The binder covers the exposed edge of a β-sheet, and the helices flanking it, on an archaeal NADPH-dependent FMN reductase-like domain-containing protein. This surface combines open backbone groups with nonpolar patches and scattered charges.

Target sequence: MTFVLGIAGSPRRGGNTELLLDAALEGAREAGAEVRKVVLDDLSYSGCTSCEGCQDGQRCVLDDDLQQVYGLIERADAIVLASPMYFEGLSSQAKALIDRGQLFWRRKYTLGLEGKKRRGAVIAVGARRNADFASALRPAKIWLLTLDADMTSLTFGGFEEKGSILDDADALEEARSLGRGLVERNIH

Starting minibinder: GKSRSINFWLNDEELKEFEAAAEALKAKGNPIAETFLRGVEAVRENGPEAVTVDAEGLAEIAELTEEDLKLFPPSLRRRVGQFVKR

This is the structural model for those sequences.
Amino acid sequence: MTFVLGIAGSPRRGGNTELLLDAALEGAREAGAEVRKVVLDDLSYSGCTSCEGCQDGQRCVLDDDLQQVYGLIERADAIVLASPMYFEGLSSQAKALIDRGQLFWRRKYTLGLEGKKRRGAVIAVGARRNADFASALRPAKIWLLTLDADMTSLTFGGFEEKGSILDDADALEEARSLGRGLVERNIH
Amino acid sequence: GKSRSINFWLNDEELKEFEAAAEALKAKGNPIAETFLRGVEAVRENGPEAVTVDAEGLAEIAELTEEDLKLFPPSLRRRVGQFVKR
Repeated sequence: MTFVLGIAGSPRRGGNTELLLDAALEGAREAGAEVRKVVLDDLSYSGCTSCEGCQDGQRCVLDDDLQQVYGLIERADAIVLASPMYFEGLSSQAKALIDRGQLFWRRKYTLGLEGKKRRGAVIAVGARRNADFASALRPAKIWLLTLDADMTSLTFGGFEEKGSILDDADALEEARSLGRGLVERNIH
Repeated sequence: GKSRSINFWLNDEELKEFEAAAEALKAKGNPIAETFLRGVEAVRENGPEAVTVDAEGLAEIAELTEEDLKLFPPSLRRRVGQFVKR
């Protein structure tokens, strides 16, 4: 059974970003996946401290709630990261998670170890219709590549008011389709 | 207003395979081909990191057939095909 991990990077519970993530996770569940959601704002953790405790590739030595999240990432066949746009980047919650992926970066690029192949997706939401998502998506792409994942992203502009995405059935269906695609086998 | 986009993040080999599929779609007269080929060109010229499709292009992707999807290698076929209407 495919295991799909959803990571909610928004500090606003019940906001547009979390609603889109929930739709994606429902799509994955409908396709037969085991699904787990983690809400980063509920956790207590720091970003990477550059301590170099992971240089042998075995573990990150910072003992906080991100140990559990990266444990789920190790098991995951697919990962969906959802984040609002703050200052043209990912939320601080999401970026700190990404920076803690240093263990995986060392495994892959320093030690040359092969990692588990995964499927990856990112959902990003901006308040302005013409939001520029590049600065948010690039760190997420590098992070997913470090986890040996591909990446498909969905970007939504013009969604500022809490819950306004609920009035956009096409957006919710696109997120649901993204989730199904994380589970469905390659088409022959 | 609102905007919605899907972004296909492709490595160099995938970009070549995506372009080949888009050229084959163009030969069949499929309207999404121009959007796909413009995306490939933009990645090569300006360094955008993904082939981007807006809401109008998503409507065109939704109409792709199984035969159309077979123009893509299996992994790209899945990533495009997940947005095809059922």

The binder's first strand runs along target residues M151 to G157, while its fifth helix lies against the target helix bearing S177 and G181. The binder has 86 residues, so every residue numbered above 100 belongs to the target. All structures and outcomes here come from prediction, and none from experiment. Each step makes one or two replacements in the current lead, the best design so far, and is judged against it.

## Step 1: Positions 9 and 83

W9M+F83Y ranks far worse than the starting design. Binder W9, on the strand, lies against target L137, K141, M151 and T152 and hydrogen-bonds to S153, while F83, in the fifth helix, rests among T152, L154, S177 and L178. The variant cannot be placed reliably on the target. Losing the broad indole ring or adding a hydroxyl to a largely nonpolar site could each be responsible.

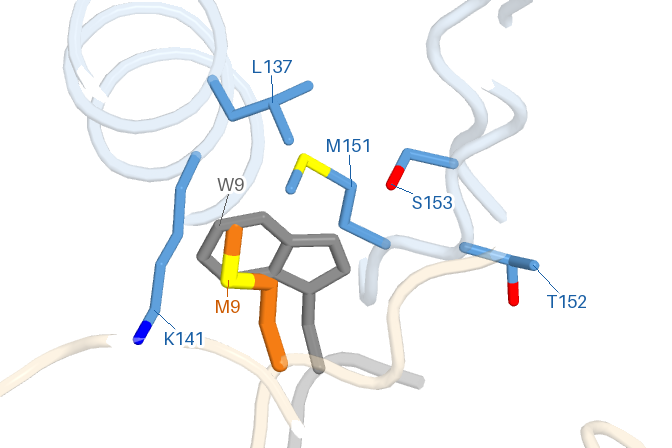
W9M beside target L137, K141, M151 and S153, with the old side chain gray, the new one orange and the target's residues blue. Here and below, any dashes link polar atoms that lie close in one sampled model; a bond that most other predictions lack is treated as absent in the text.

## Step 2: Positions 49 and 74

E49L+P74Y is expected to hurt. Leucine cannot keep the salt bridge from the binder's loop residue E49 to target R138. In the fifth helix, Y74 lies against target N186, I187 and H188, where proline made only slight contact, but W9 loses its backbone hydrogen bond to M151. The added packing apparently does not repay the lost polar contacts.

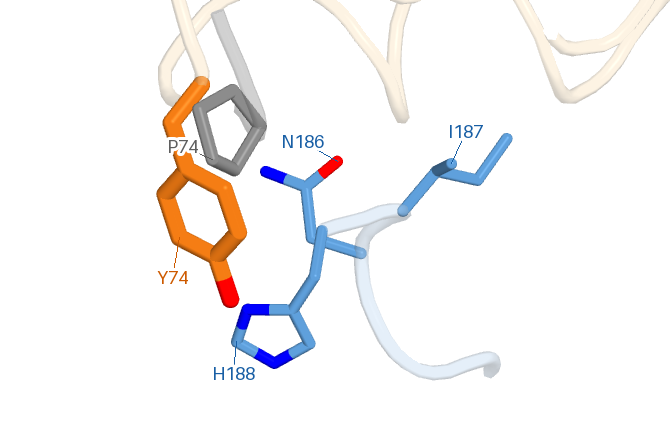
P74Y with target N186, I187 and H188.

## Step 3: Positions 3 and 4

With S3H+R4N, the binder is predicted to bind far more weakly. H3 still pairs with target G157 through its backbone but lacks serine's side-chain hydrogen bonds to the R129 and G157 backbones. N4 still touches F156 but gives up arginine's contact with A171 and salt bridge to E174. Both replacements remove anchors from this end of the strand, so neither can be blamed alone.

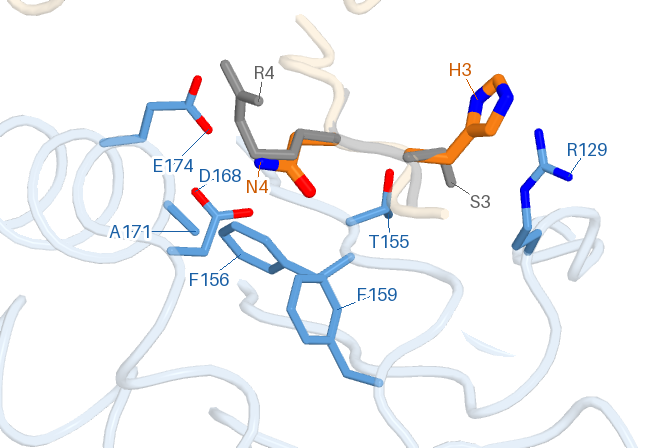
S3H+R4N near target R129, F156, A171 and E174.

## Step 4: Positions 79 and 82

R79Y+Q82A, both in the fifth helix, ranks worse. R79 hydrogen-bonds to target T152 and the M151 backbone, whereas tyrosine bonds to D150 instead. Alanine gives up most of glutamine's contact with G181. Binder W9 and R78 also lose hydrogen bonds, and the starting design remains the current lead.

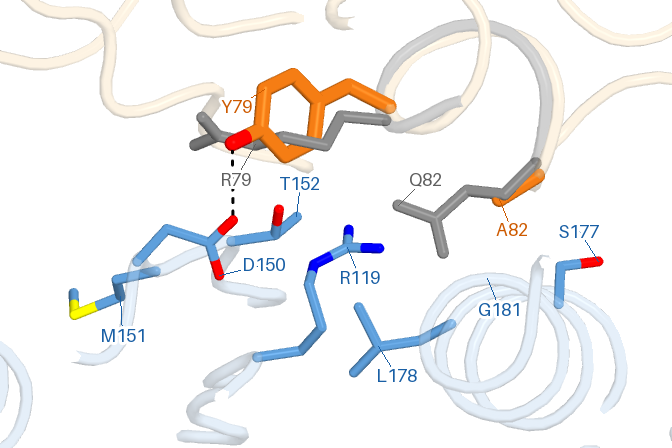
R79Y+Q82A among target D150, M151, T152 and G181.

## Step 5: Position 82

Q82A alone ranks better and becomes the current lead. Where glutamine pressed on target G181, alanine only grazes S177 and G181; elsewhere, binder F8 gains contact with T152 as F83 loses it. A small side chain may let the two helices settle together more easily. The result also points to R79Y as the harmful replacement in step 4.

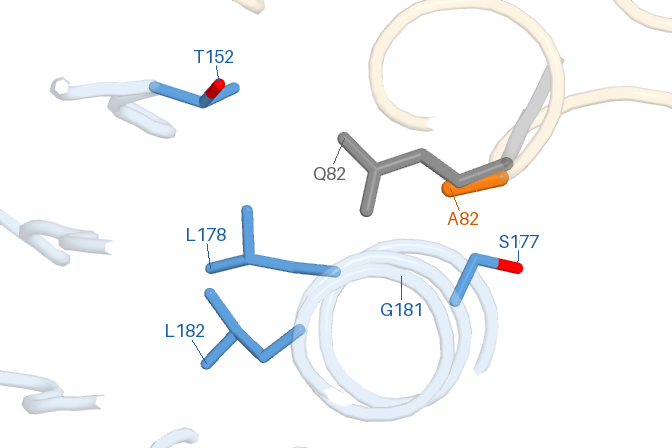
Q82A facing target S177, L178 and G181.

## Step 6: Positions 2 and 23

K2R+E23K is less likely to bind, by the model. In the binder's opening loop, arginine keeps lysine's packing against target G158 and F159 but loses the hydrogen bond to the G158 backbone. Position 23, in the first helix, has no lasting target contact with either charge, so any effect there is presumably indirect.

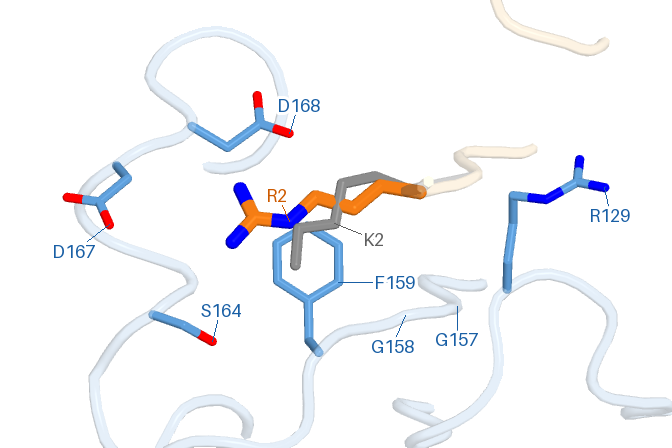
K2R near target R129, G158 and F159.

## Step 7: Position 4

R4K leaves the ranking essentially unchanged and is not kept. Lysine loses contact with target A171 but preserves the packing on F156 and the salt bridge to E174. A long, positively charged side chain seems sufficient at this strand position.

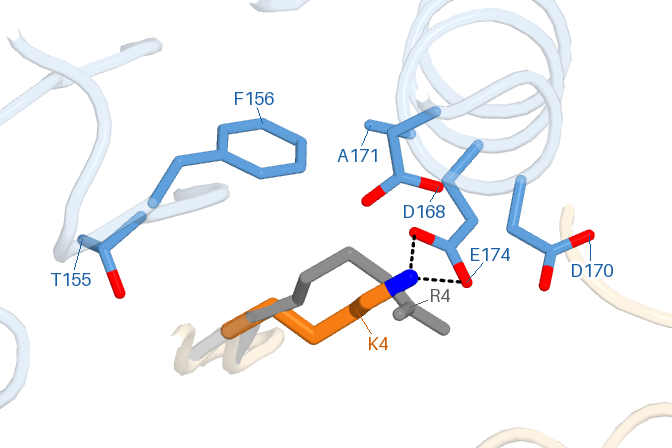
R4K with target F156, A171 and E174.

## Step 8: Positions 1 and 86

G1E+R86T ranks level with the current lead, which stays in place. Either residue at position 1 only brushes target R129, G157 and G158. At the binder's other end, threonine drops arginine's contact with R180, removing both some packing and a close pair of positive charges. These effects may cancel or simply be small.

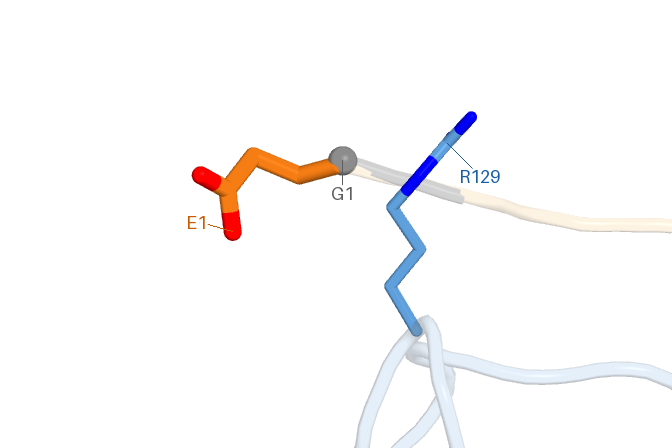
G1E beside target R129.

## Step 9: Positions 58 and 75

L58I+S75D is predicted to bind more tightly, and both replacements join Q82A in the current lead. In the third helix, isoleucine rests on target E174 as leucine did. Position 75, in the fifth helix, has no persistent target contact before or after. Binder N7 and F83 gain packing on S153 and T152, respectively, but the replaced residues' own contacts do not explain the improvement.

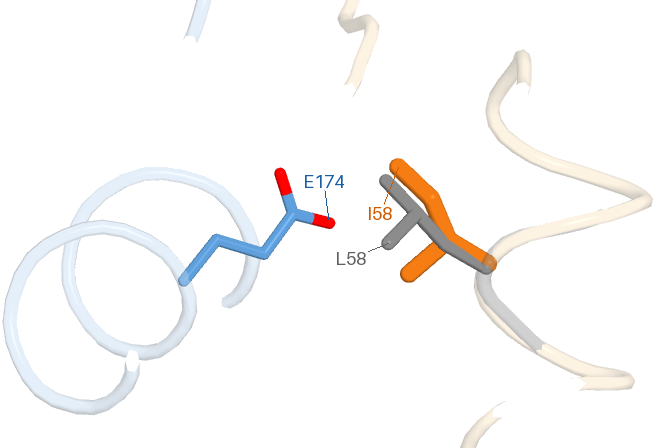
L58I next to target E174.

## Step 10: Positions 8 and 86

F8R+R86K ranks far worse. In the current lead, F8 lies on target T152 and R86 on R180; the variant yields no dependable complex. Since position 86 tolerated threonine, the likelier cause is F8R, which puts a charge in place of an aromatic ring on the pairing strand, though it is not tested alone.

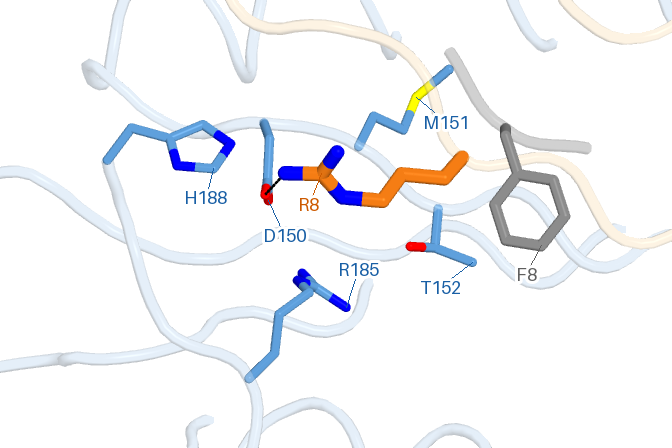
F8R near target D150, M151 and T152.

## Step 11: Positions 7 and 83

N7I+F83L is expected to hurt greatly. Isoleucine keeps the backbone pairing with target S153 but cannot make asparagine's side-chain hydrogen bonds to S153 and T155. L83 touches E174 and S177, losing the phenyl ring's reach to T152, L154 and L178. Binder W9 and R79 also lose their hydrogen bonds to M151, suggesting a disturbance that spreads along the sheet edge.

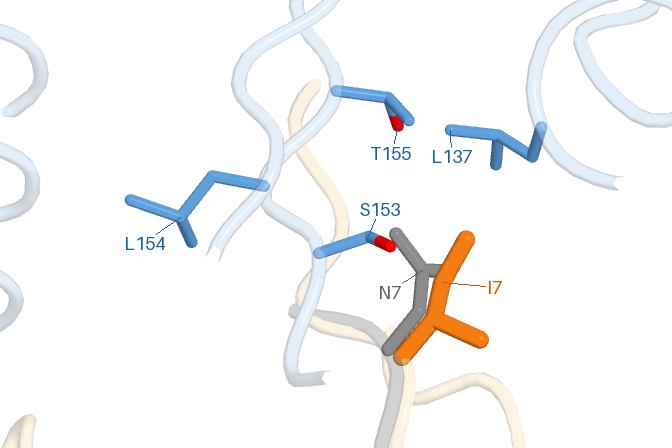
N7I opposite target S153, L154 and T155.

## Step 12: Positions 7 and 8

By the model, N7Y+F8S is far less likely to bind. No trustworthy arrangement of the complex emerges, so only the old contacts offer clues. Tyrosine may be too bulky for asparagine's place beside target S153 and T155, and serine has little surface to replace the ring on T152.

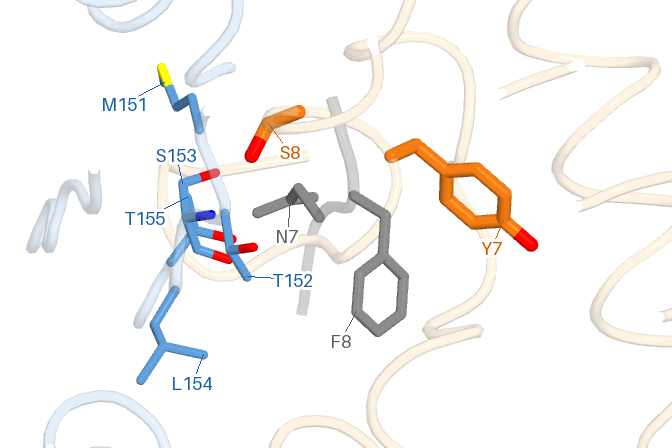
N7Y+F8S laid onto the earlier design's pose, with target T152, S153 and T155.

## Step 13: Positions 2 and 66

K2R+E66D makes no appreciable difference to the ranking and is set aside. R2 again lies against target G158 and F159 without lysine's hydrogen bond, but now its backbone bonds to R129. In the fourth helix, the shorter D66 loses glutamate's faint contact with I187 and H188. Arginine thus appears tolerable at position 2, at least in this background.

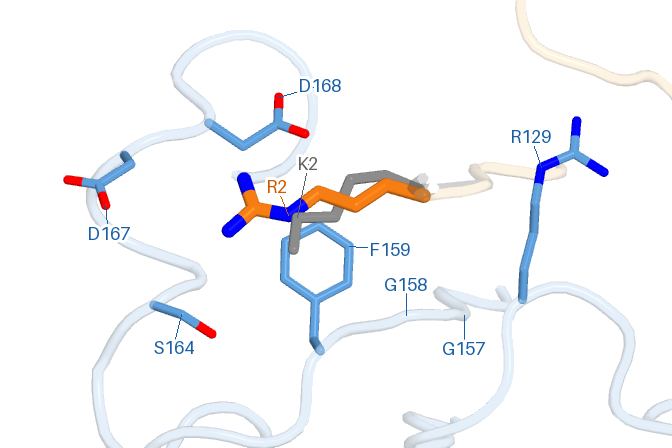
K2R alongside target R129, G158 and F159.

## Step 14: Positions 4 and 9

R4Y+W9R is predicted to bind far more weakly, and its placement on the target is too uncertain to read contacts from. Tyrosine cannot form R4's salt bridge to target E174. Arginine at position 9 would bring a positive charge to where tryptophan met L137 and the positive K141. Either change could unseat the strand.

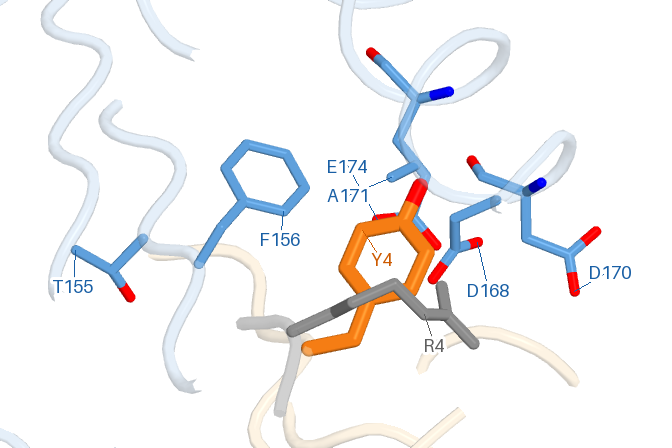
R4Y laid onto the earlier design's pose, with target F156, A171 and E174.

## Step 15: Positions 48 and 66

P48A+E66D is expected to help, and both replacements enter the current lead. P48 only skimmed target R138, as E66 did I187 and H188, and neither new residue holds a target contact. However, binder E49 gains packing on A134, and R4 on D170. Removing proline may let the loop carrying E49 adjust, although P48A is not tested separately.

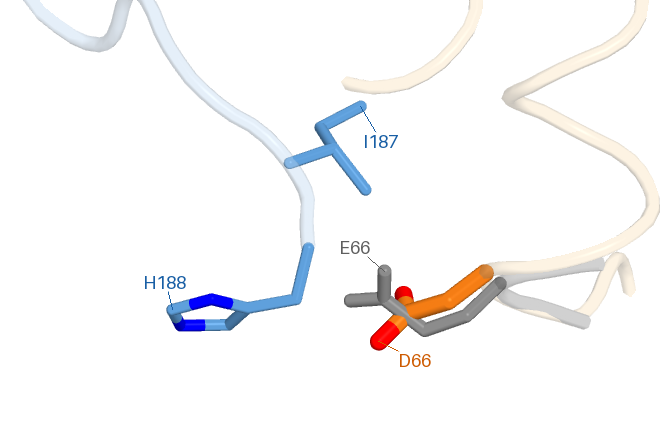
E66D with target I187 and H188.

## Step 16: Position 70

K70T ranks about the same and is not carried forward. Neither lysine nor threonine at this fourth-helix position engages the target consistently, which fits the neutral result.

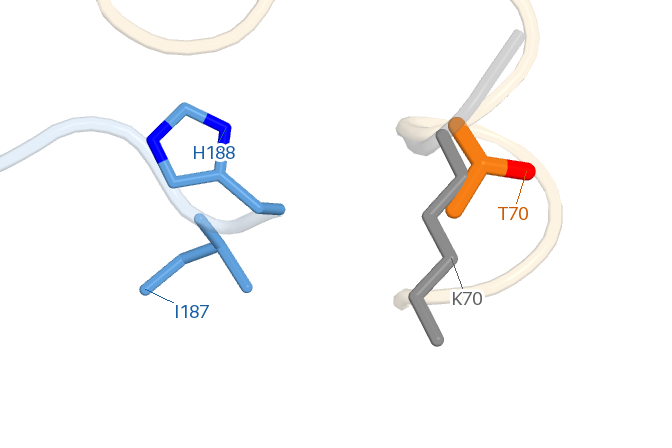
K70T shown with target I187 and H188.

## Step 17: Positions 58 and 78

I58M+R78E ranks worse. Methionine keeps isoleucine's contact with target E174. R78, in the fifth helix, sits close to the like-charged target R119, and glutamate turns that encounter into a salt bridge. It also forfeits arginine's salt bridge to D150 and hydrogen bond to the G181 backbone. Those losses may outweigh the gain, even with new salt bridges from binder D75 and R79, but a cost from M58 cannot be excluded.

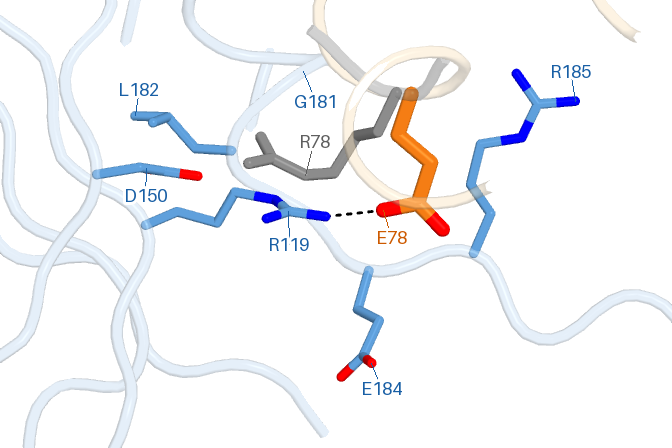
R78E among target R119, D150 and G181.

## Step 18: Position 82

A82S is predicted to bind about as well as the current lead, so alanine stays. Serine makes the same light contact with target S177 and G181. Together with step 5, this suggests that small size matters more here than polarity.

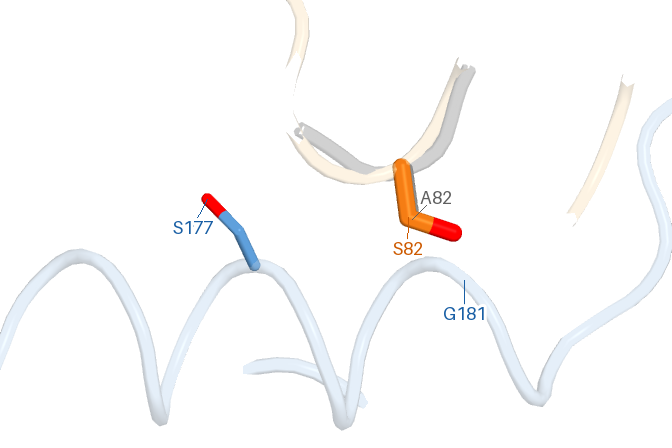
A82S facing target S177 and G181.

## The final design and the target's preferences

The best design overall is the lead from step 15, P48A+L58I+E66D+S75D+Q82A, which ranks far better than the start and has a confidently predicted interface.

Final sequence: GKSRSINFWLNDEELKEFEAAAEALKAKGNPIAETFLRGVEAVRENGAEAVTVDAEGIAEIAELTDEDLKLFPPDLRRRVGAFVKR

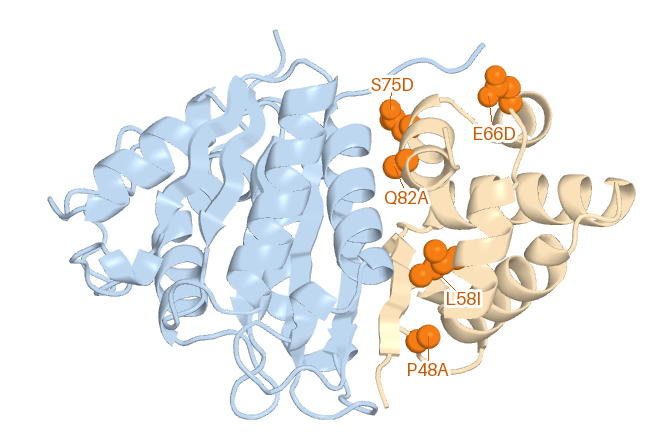
The final complex, with the target pale blue, the binder pale orange and side chains that differ from the start as orange spheres.

The predictions favor a binder strand paired with the target's sheet edge from M151 to G157. Along it, they prefer a small hydrogen-bonding residue at position 3, arginine or lysine at 4 for target E174, asparagine at 7 for S153 and T155, and aromatic rings at 8 and 9, with tryptophan against L137 and K141. In the fifth helix, they favor arginines at 78 and 79 around target D150, alanine or serine at 82 opposite G181, and phenylalanine at 83 against L154 and L178. At the rim of the final model, binder E49, D75 and R86 form salt bridges with target R138, K117 and E184, respectively.

Most of these preferences rest on paired replacements, so they are firmer for the interface as a whole than for any one residue. The predictions disfavor removing the central aromatic rings, or giving up established hydrogen bonds for extra bulk or a new charge pair. They favor keeping that core intact and making modest changes around it.